How can a small protein grip a surface where acidic and basic side chains crowd around a few nonpolar ones? It must pair charges, satisfy polar groups that it shields from water, and still fit closely. That is the problem posed by this site, mostly loop and helix, on an EVE domain-containing protein from Roseibium sp. TrichSKD4. All structures and binding effects here are predicted by computer, not measured in a laboratory.

Target sequence: MSSVLPDGRNMWIRAFYDFNPEEAGYVGWTNESGQVRALRELNDGDLMLIYGASSAQTKKHMRSHVLGFVEIEARPIRDFEKASEASQLEKKNSGEANLWTYALPIHRAWRALDKLSIERIAPVTYNRAAGQGIGVWGQPLTPDEIATALKIKVTEFALKNPLTD

Starting minibinder, 67 residues: MIVELTLEKLKIRKPSKNVREISMRFRDEKGNKAHVVIRLNRKKKILTILIIYPDKVFEFKFKVKLQ

The two are predicted to dock like this:
Amino acid sequence: MSSVLPDGRNMWIRAFYDFNPEEAGYVGWTNESGQVRALRELNDGDLMLIYGASSAQTKKHMRSHVLGFVEIEARPIRDFEKASEASQLEKKNSGEANLWTYALPIHRAWRALDKLSIERIAPVTYNRAAGQGIGVWGQPLTPDEIATALKIKVTEFALKNPLTD
Amino acid sequence: MIVELTLEKLKIRKPSKNVREISMRFRDEKGNKAHVVIRLNRKKKILTILIIYPDKVFEFKFKVKLQ
């Protein structure tokens, strides 16, 4: 039932308003600098621990909780011909159409099995990001925080529209 | 100035019936990464060349005629 996260990888935490990687197949930024920074700092197979943003856009039960993980391909995407129709429609309906046009493909994705506060997992990095209002951009975890995150019980799930080939 | 790059990864992709893509990742002697993507969309008739290297981003889009 539970899966094993890959070890020996860099890991960021990142706040999302929703966690549907199976539909999207990518992680994105609203501007070029976010994508460029991620490509500079992350390698193929590195991980992002995803937690719910604390804003009103996020469902109440997800706010500040660990949602899951994604493993990224360090390859820039800016043309989303194969992004799922449902993900594109959701972004259009929310007024976010064309906002996340700078992206990296997702190789693999996992859902957290337990309800966990992100502050318990990554207290140093989460509190710094929250204090600076930069959680949605992504920040590297400390080595101790990575070790804690790797203990989280997860289940891997398949992507409907992978962009990694 | 000529910068020496080592090719680390080359991926040729067909994201859809109408799209062809070459994606390359290089490293320089200092370990900095350079990403180069060349993408042709045959339906929209657009050729894209994207280069990302530290502190420099070039993205060129051309309308093309296809025979």
């Amino acid at each position: 039932m539970s899966s094993v996260l890959p070890d020996g990888r860099n890991m960021w935490i990142r706040a999302f308003y929703d966690f549907n990687p199976e539909e999207a197949g990518y992680v994105g930024w609203t501007n070029e600098s976010g994508q460029v920074r991620a490509l500079r700092e992350l390698n193929d197979g590195d991980l992002m621990l995803i937690y719910g943003a604390s804003s009103a856009q996020t469902k109440k039960h997800m706010r500040s909780h660990v949602l899951g993980f994604v493993e990224i391909e360090a390859r820039p995407i800016r043309d989303f011909e194969k992004a799922s129709e449902a993900s594109q429609l959701e972004k259009k309906n929310s007024g976010e159409a064309n906002l996340w046009t700078y992206a990296l493909p997702i190789h693999r994705a996992w859902r957290a099995l337990d309800k966990l506060s992100i502050e318990r997992i990554a207290p140093v990095t989460y509190n710094r990001a929250a204090g600076q209002g930069i959680g949605v951009w992504g920040q590297p975890l400390t080595p101790d925080e990575i070790a804690t995150a790797l203990k989280i019980k997860v289940t891997e799930f398949a992507l409907k529209n992978p962009l990694t080939d | 100035m000529i910068v020496e790059l080592t090719l680390e990864k080359l991926k040729i992709r067909k994201p859809s019936k109408n799209v062809r893509e070459i994606s390359m990742r290089f490293r320089d002697e200092k370990g900095n990464k350079a990403h180069v993507v060349i993408r042709l969309n045959r339906k929209k008739k657009i050729l894209t060349i994207l280069i990302i290297y530290p502190d420099k981003v070039f993205e060129f889009k051309f309308k093309v005629k296809l025979q």

The binder meets the target with its β-strands and serves as the first lead. Mutations always refer to the binder.

## Variant 1: P15D

The P15D variant's affinity is estimated to be far lower than that of the starting design. The binder's P15 lies in a loop and only grazes target K82. Aspartate might seem a good partner for that lysine, but the variant cannot be placed reliably on the target. Proline's rigidity may matter to the loop, and the starting design remains the current lead.

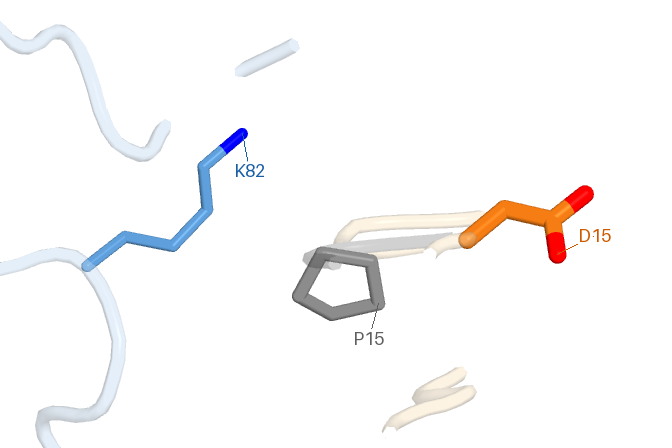
P15D near target K82, with the variant laid onto the earlier pose, the old side chain gray, the new one orange and target residues blue. Each close-up shows one of several predicted models, with close polar atoms joined by dashes; a bond that most other predictions lack is treated as absent in the text.

## Variant 2: I12E

Following I12E, the target is predicted to be bound much more weakly than by the current lead. I12, in the binder's first strand, has no lasting contact with the target, and the variant yields no trustworthy pose. Strand side chains alternate between faces, so the isoleucine may support the binder's own core, where a charge would be costly. The mutation is dropped.

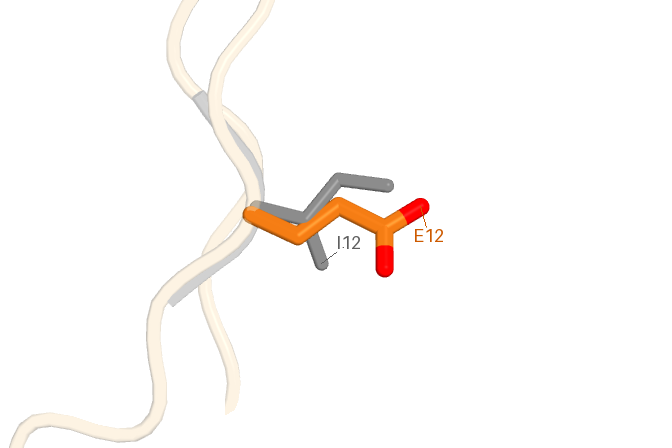
I12E laid onto the earlier pose, with no target residue near enough to draw.

## Variant 3: P54G

Following P54G, the modelled complex is more stable. The loop proline has no persistent target contact, and glycine merely brushes target V36, while the binder's P15 settles against target K82. These small shifts do not clearly explain the gain, though glycine may let the turn relax. This variant becomes the current lead.

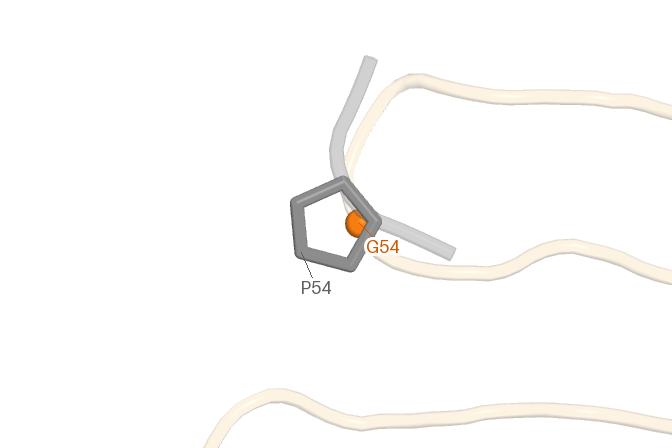
P54G, with no target residue close enough to show.

## Variant 4: K9R and S16G

Bottom line on K9R with S16G: predicted binding is essentially unaffected. In the first strand, K9 forms a salt bridge with target D44. Arginine keeps it, adds one with target E73, hydrogen-bonds to the backbone of A74 and rests against R75. Loop position 16 stays clear of the target as either serine or glycine. A richer set of contacts need not bring a net gain, and neither mutation is kept.

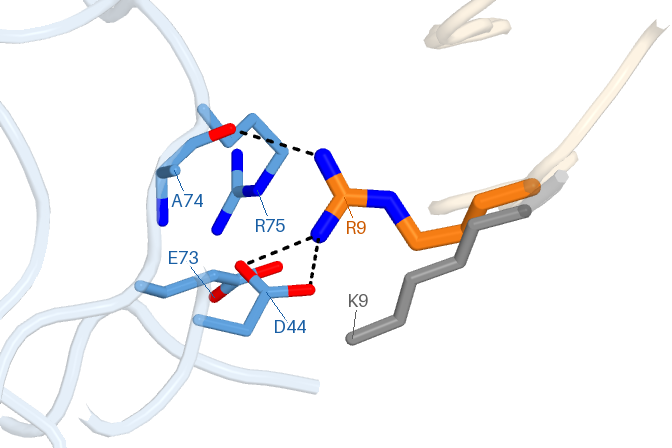
K9R beside target D44, E73, A74 and R75.

## Variant 5: H35F

The H35F variant shows better predicted binding. In the third strand, histidine and phenylalanine both lie against target L39 and P76. The partners are unchanged, but they are nonpolar and probably favor a ring with no nitrogens to strip of water. The binder's K33 also gains a hydrogen bond to the backbone of target R40. F35 joins the current lead.

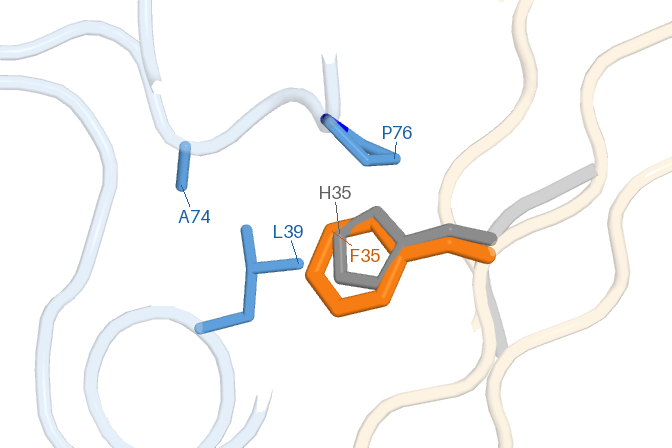
H35F with target L39, A74 and P76.

## Variant 6: F35M and G54I

With F35M and G54I, affinity is estimated to be far lower than that of the current lead. Methionine still meets target L39 and P76, and isoleucine only skims target V36 and R40. The binder's K33 loses its bond to the R40 backbone. A flexible chain may fit less snugly than a flat ring, or a branched residue may strain the turn. The two effects cannot be separated, and both mutations are discarded.

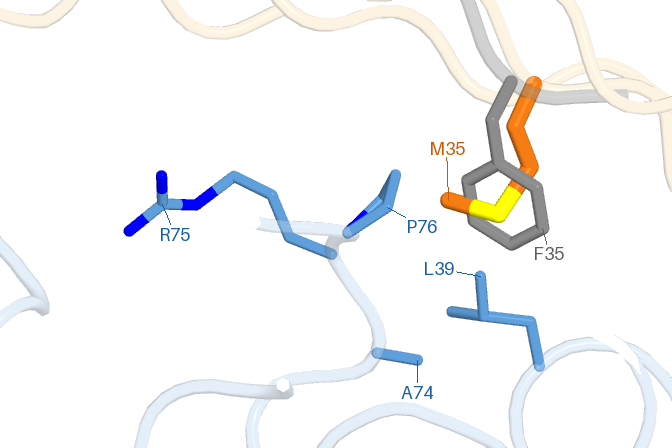
F35M among target L39, A74, R75 and P76.

## Variant 7: I2E and R13Y

Following I2E and R13Y, the target is expected to be bound better than by the current lead. Position 2 stays away from the target. In the first strand, R13 can pair with target D165 but sits close to the like charge of target R75. Tyrosine lies against R75, T164 and D165 and hydrogen-bonds to target E73. Relief of repulsion is a plausible explanation, although I2E could contribute indirectly. Both are carried forward.

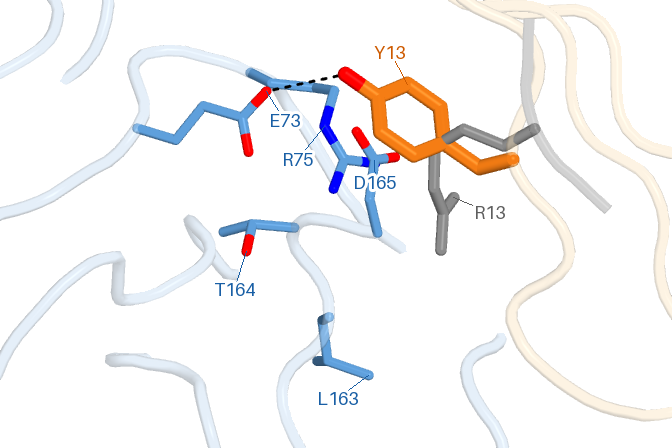
R13Y with target E73, R75, L163, T164 and D165.

## Variant 8: R39A and K44E

Following R39A and K44E, the complex is predicted to be more stable. In the third strand, R39 forms a salt bridge with target D79. Alanine gives that up and contacts target F80, as the binder's V19 and V37 now do too.

At loop position 44, lysine makes no lasting contact. Glutamate nestles against target K82 and S84 and hydrogen-bonds to the backbone of A83 and S84, as well as the S84 and S87 side chains. The smaller residue may make room for F80 while the carboxylate secures the adjoining stretch. Neither can take sole credit, and both enter the current lead.

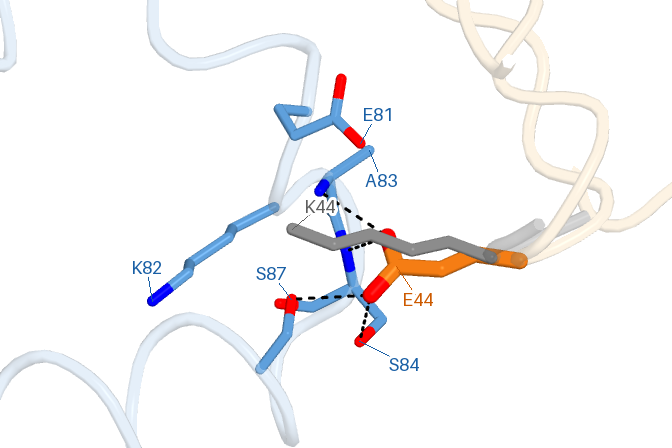
K44E with target E81, K82, A83, S84 and S87, the old binder laid onto the new pose.

## Variant 9: V37Q

Bottom line on V37Q: little change in computed binding. The third-strand valine touches target F80, whereas glutamine hydrogen-bonds to the backbone of target P76. The binder's V19 also loses touch with target F80 and E81. The new polar bond may roughly offset the lost packing, and the current lead keeps valine.

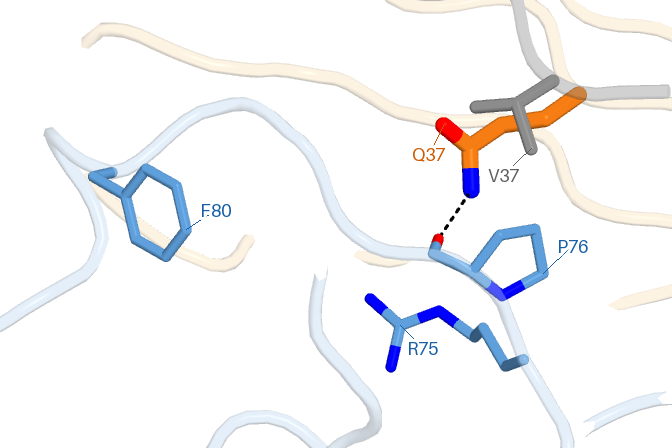
V37Q near target R75, P76 and F80.

## Variant 10: V19I and K33S

The variant carrying V19I and K33S shows poorer predicted binding. From the third strand, K33 lies along target R40 and hydrogen-bonds to N43 and the backbone of L39 and L42. Serine, much shorter, keeps none of this. In the second strand, isoleucine loses valine's contacts with target F80 and E81. Either loss could account for the decline, and the pair is rejected.

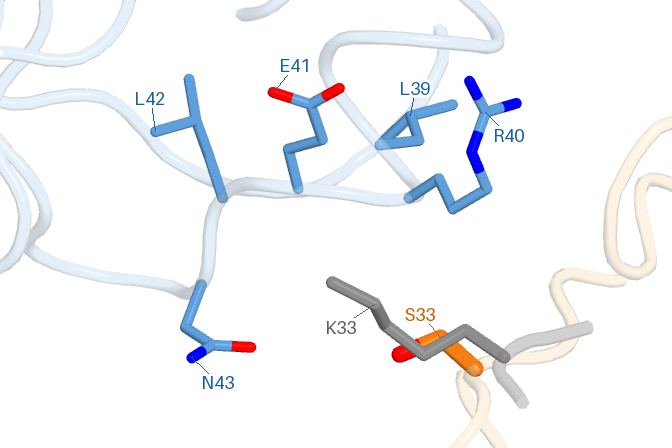
K33S facing target L39, R40, E41, L42 and N43.

## Variant 11: E44L and E59R

Affinity with E44L and E59R is estimated to be much lower than that of the current lead. Leucine cannot make glutamate's hydrogen bonds to target A83, S84 and S87, and it disengages. In the fifth strand, E59 pairs with target R78. Arginine finds target E32 instead but brings a positive charge close to R78. Lost bonds and new repulsion probably both count, so the current lead stands.

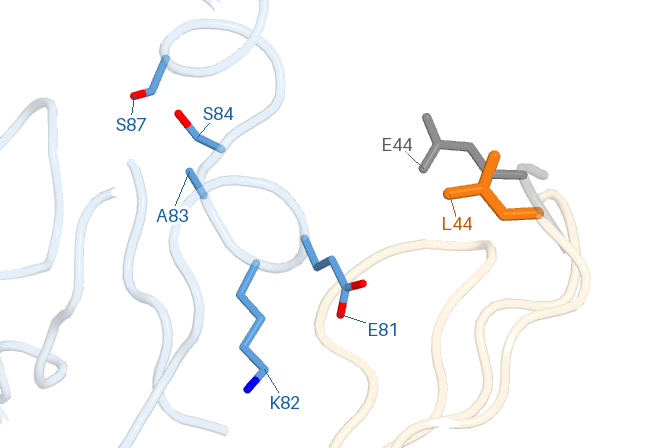
E44L with target E81, K82, A83, S84 and S87.

## Variant 12: R27Q and D55S

Following R27Q and D55S, the target is predicted to be bound less well than by the current lead. The second-strand R27 hydrogen-bonds to target N43, a link that the shorter glutamine fails to keep. In a loop, D55 lies at the fringe of target V36 and R40, while serine grazes only V36. Losing a weak attraction to R40 may add to the cost. Neither mutation is retained.

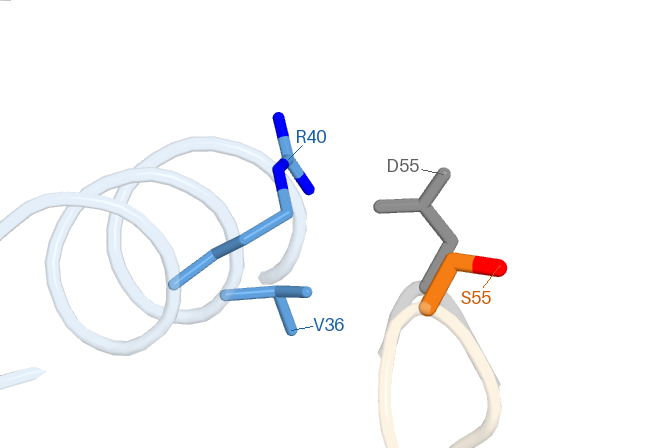
D55S near target V36 and R40.

## Variant 13: V37A and L50A

Following V37A and L50A, the modelled complex is less stable. V37 contacts target F80, and L50, in the fourth strand, lies against target P76 and R78. The alanines scarcely reach P76 and R78, respectively, and the binder's V19 and A39 also lose F80. Trimming both side chains probably leaves the center of the interface underfilled. Valine and leucine stay.

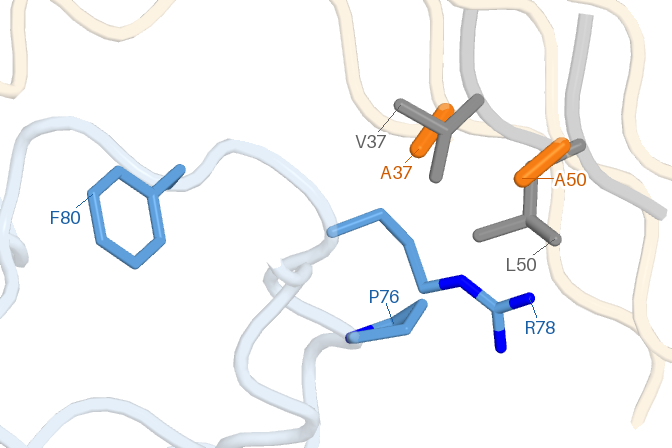
L50A and V37A opposite target P76, R78 and F80.

## Variant 14: K33E

Bottom line on K33E: much poorer predicted binding. Lysine's hydrogen bonds to target N43 and the backbone of L39 and L42 vanish, leaving glutamate in only glancing contact. Backbone carbonyls at a helix end welcome a positive donor, and a carboxylate is likely to be repelled. The binder's K9 and R25 also lose their salt bridges to target D44, suggesting that this whole edge loosens. K33 remains in the current lead.

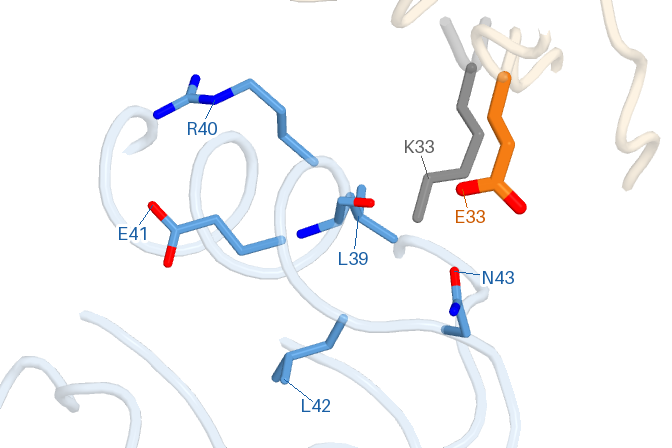
K33E facing target L39, R40, E41, L42 and N43.

## Variant 15: K11R and V37Y

The variant with K11R and V37Y shows weaker computed binding. First-strand position 11 stays marginal, near target D165, with either residue. Tyrosine trades valine's contact with target F80 for P76 and I77, plus hydrogen bonds to the backbone of R78 and D79. The binder's A39 and N41 also lose their hold on F80. The large ring may disturb the fit there, although its effect is not isolated. Both mutations are set aside.

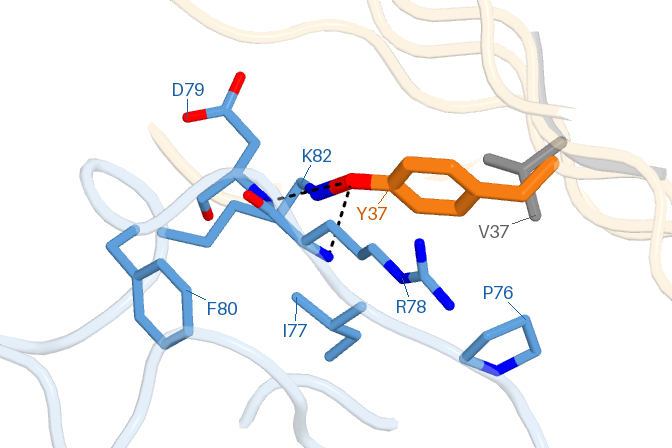
V37Y with target P76, I77, R78, D79, F80 and K82.

## Variant 16: E44R

The E44R variant's affinity is estimated to be close to that of the current lead. Arginine abandons glutamate's network around target S84 and forms a salt bridge with target D79, while the binder's S16 and N18 move against target E81. The glutamate network therefore seems replaceable when other contacts compensate. With no clear gain, E44 stays.

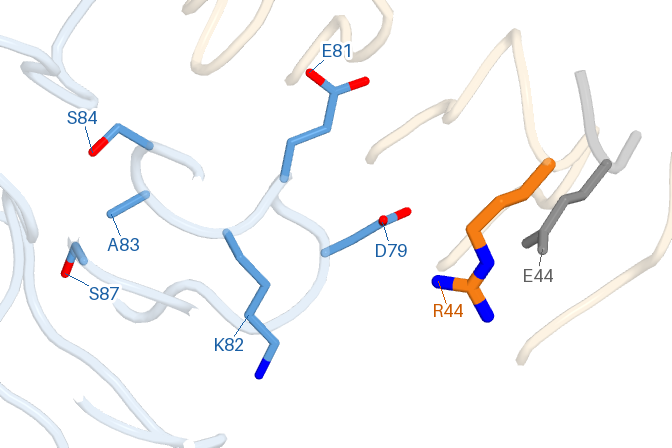
E44R with target D79, E81, K82, A83, S84 and S87.

## What the target wants

The best design is variant 8, carrying I2E, R13Y, H35F, R39A, K44E and P54G. Its interface is modelled with confidence, and it is predicted to bind far better than the starting design.

Final sequence: MEVELTLEKLKIYKPSKNVREISMRFRDEKGNKAFVVIALNRKEKILTILIIYGDKVFEFKFKVKLQ

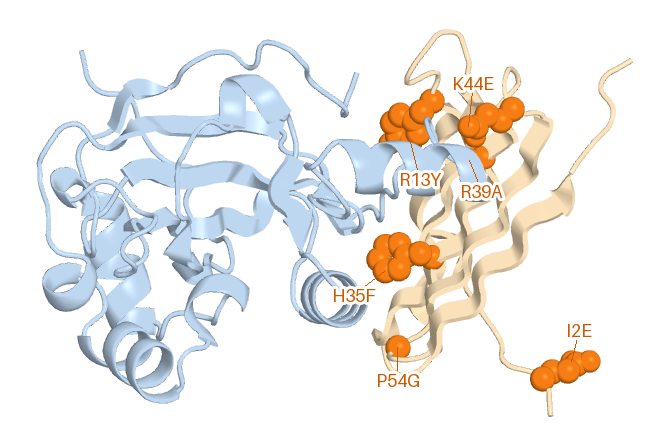
The final complex, with the target pale blue, the binder pale orange and side chains that differ from the start as orange spheres.

The predictions favor a nonpolar center, with binder F35 against target L39 and P76, L50 against P76 and R78, and compact V19, V37 and A39 around target F80. Position 37 also tolerates glutamine, but variants with alanine or tyrosine there fare worse.

Around this center, they favor matched polar groups. Binder K33 has the clearest support, as a long, positive donor to the backbone of target L39 and L42. Binder K9 and R25 pair with target D44, and R27 with N43. The target's R75 and R78 are met by binder E21 and E59, with neutral Y13 alongside R75. Position 44 does about equally well with glutamate or arginine, each finding its own polar partners.

Away from the main contacts, the predictions favor glycine at binder position 54 and warn against acidic replacements for I12 and P15. At the interface, they argue against a negative charge at binder position 33, and more tentatively against positive charges beside the target's arginines or new contacts that disrupt the fit around its F80.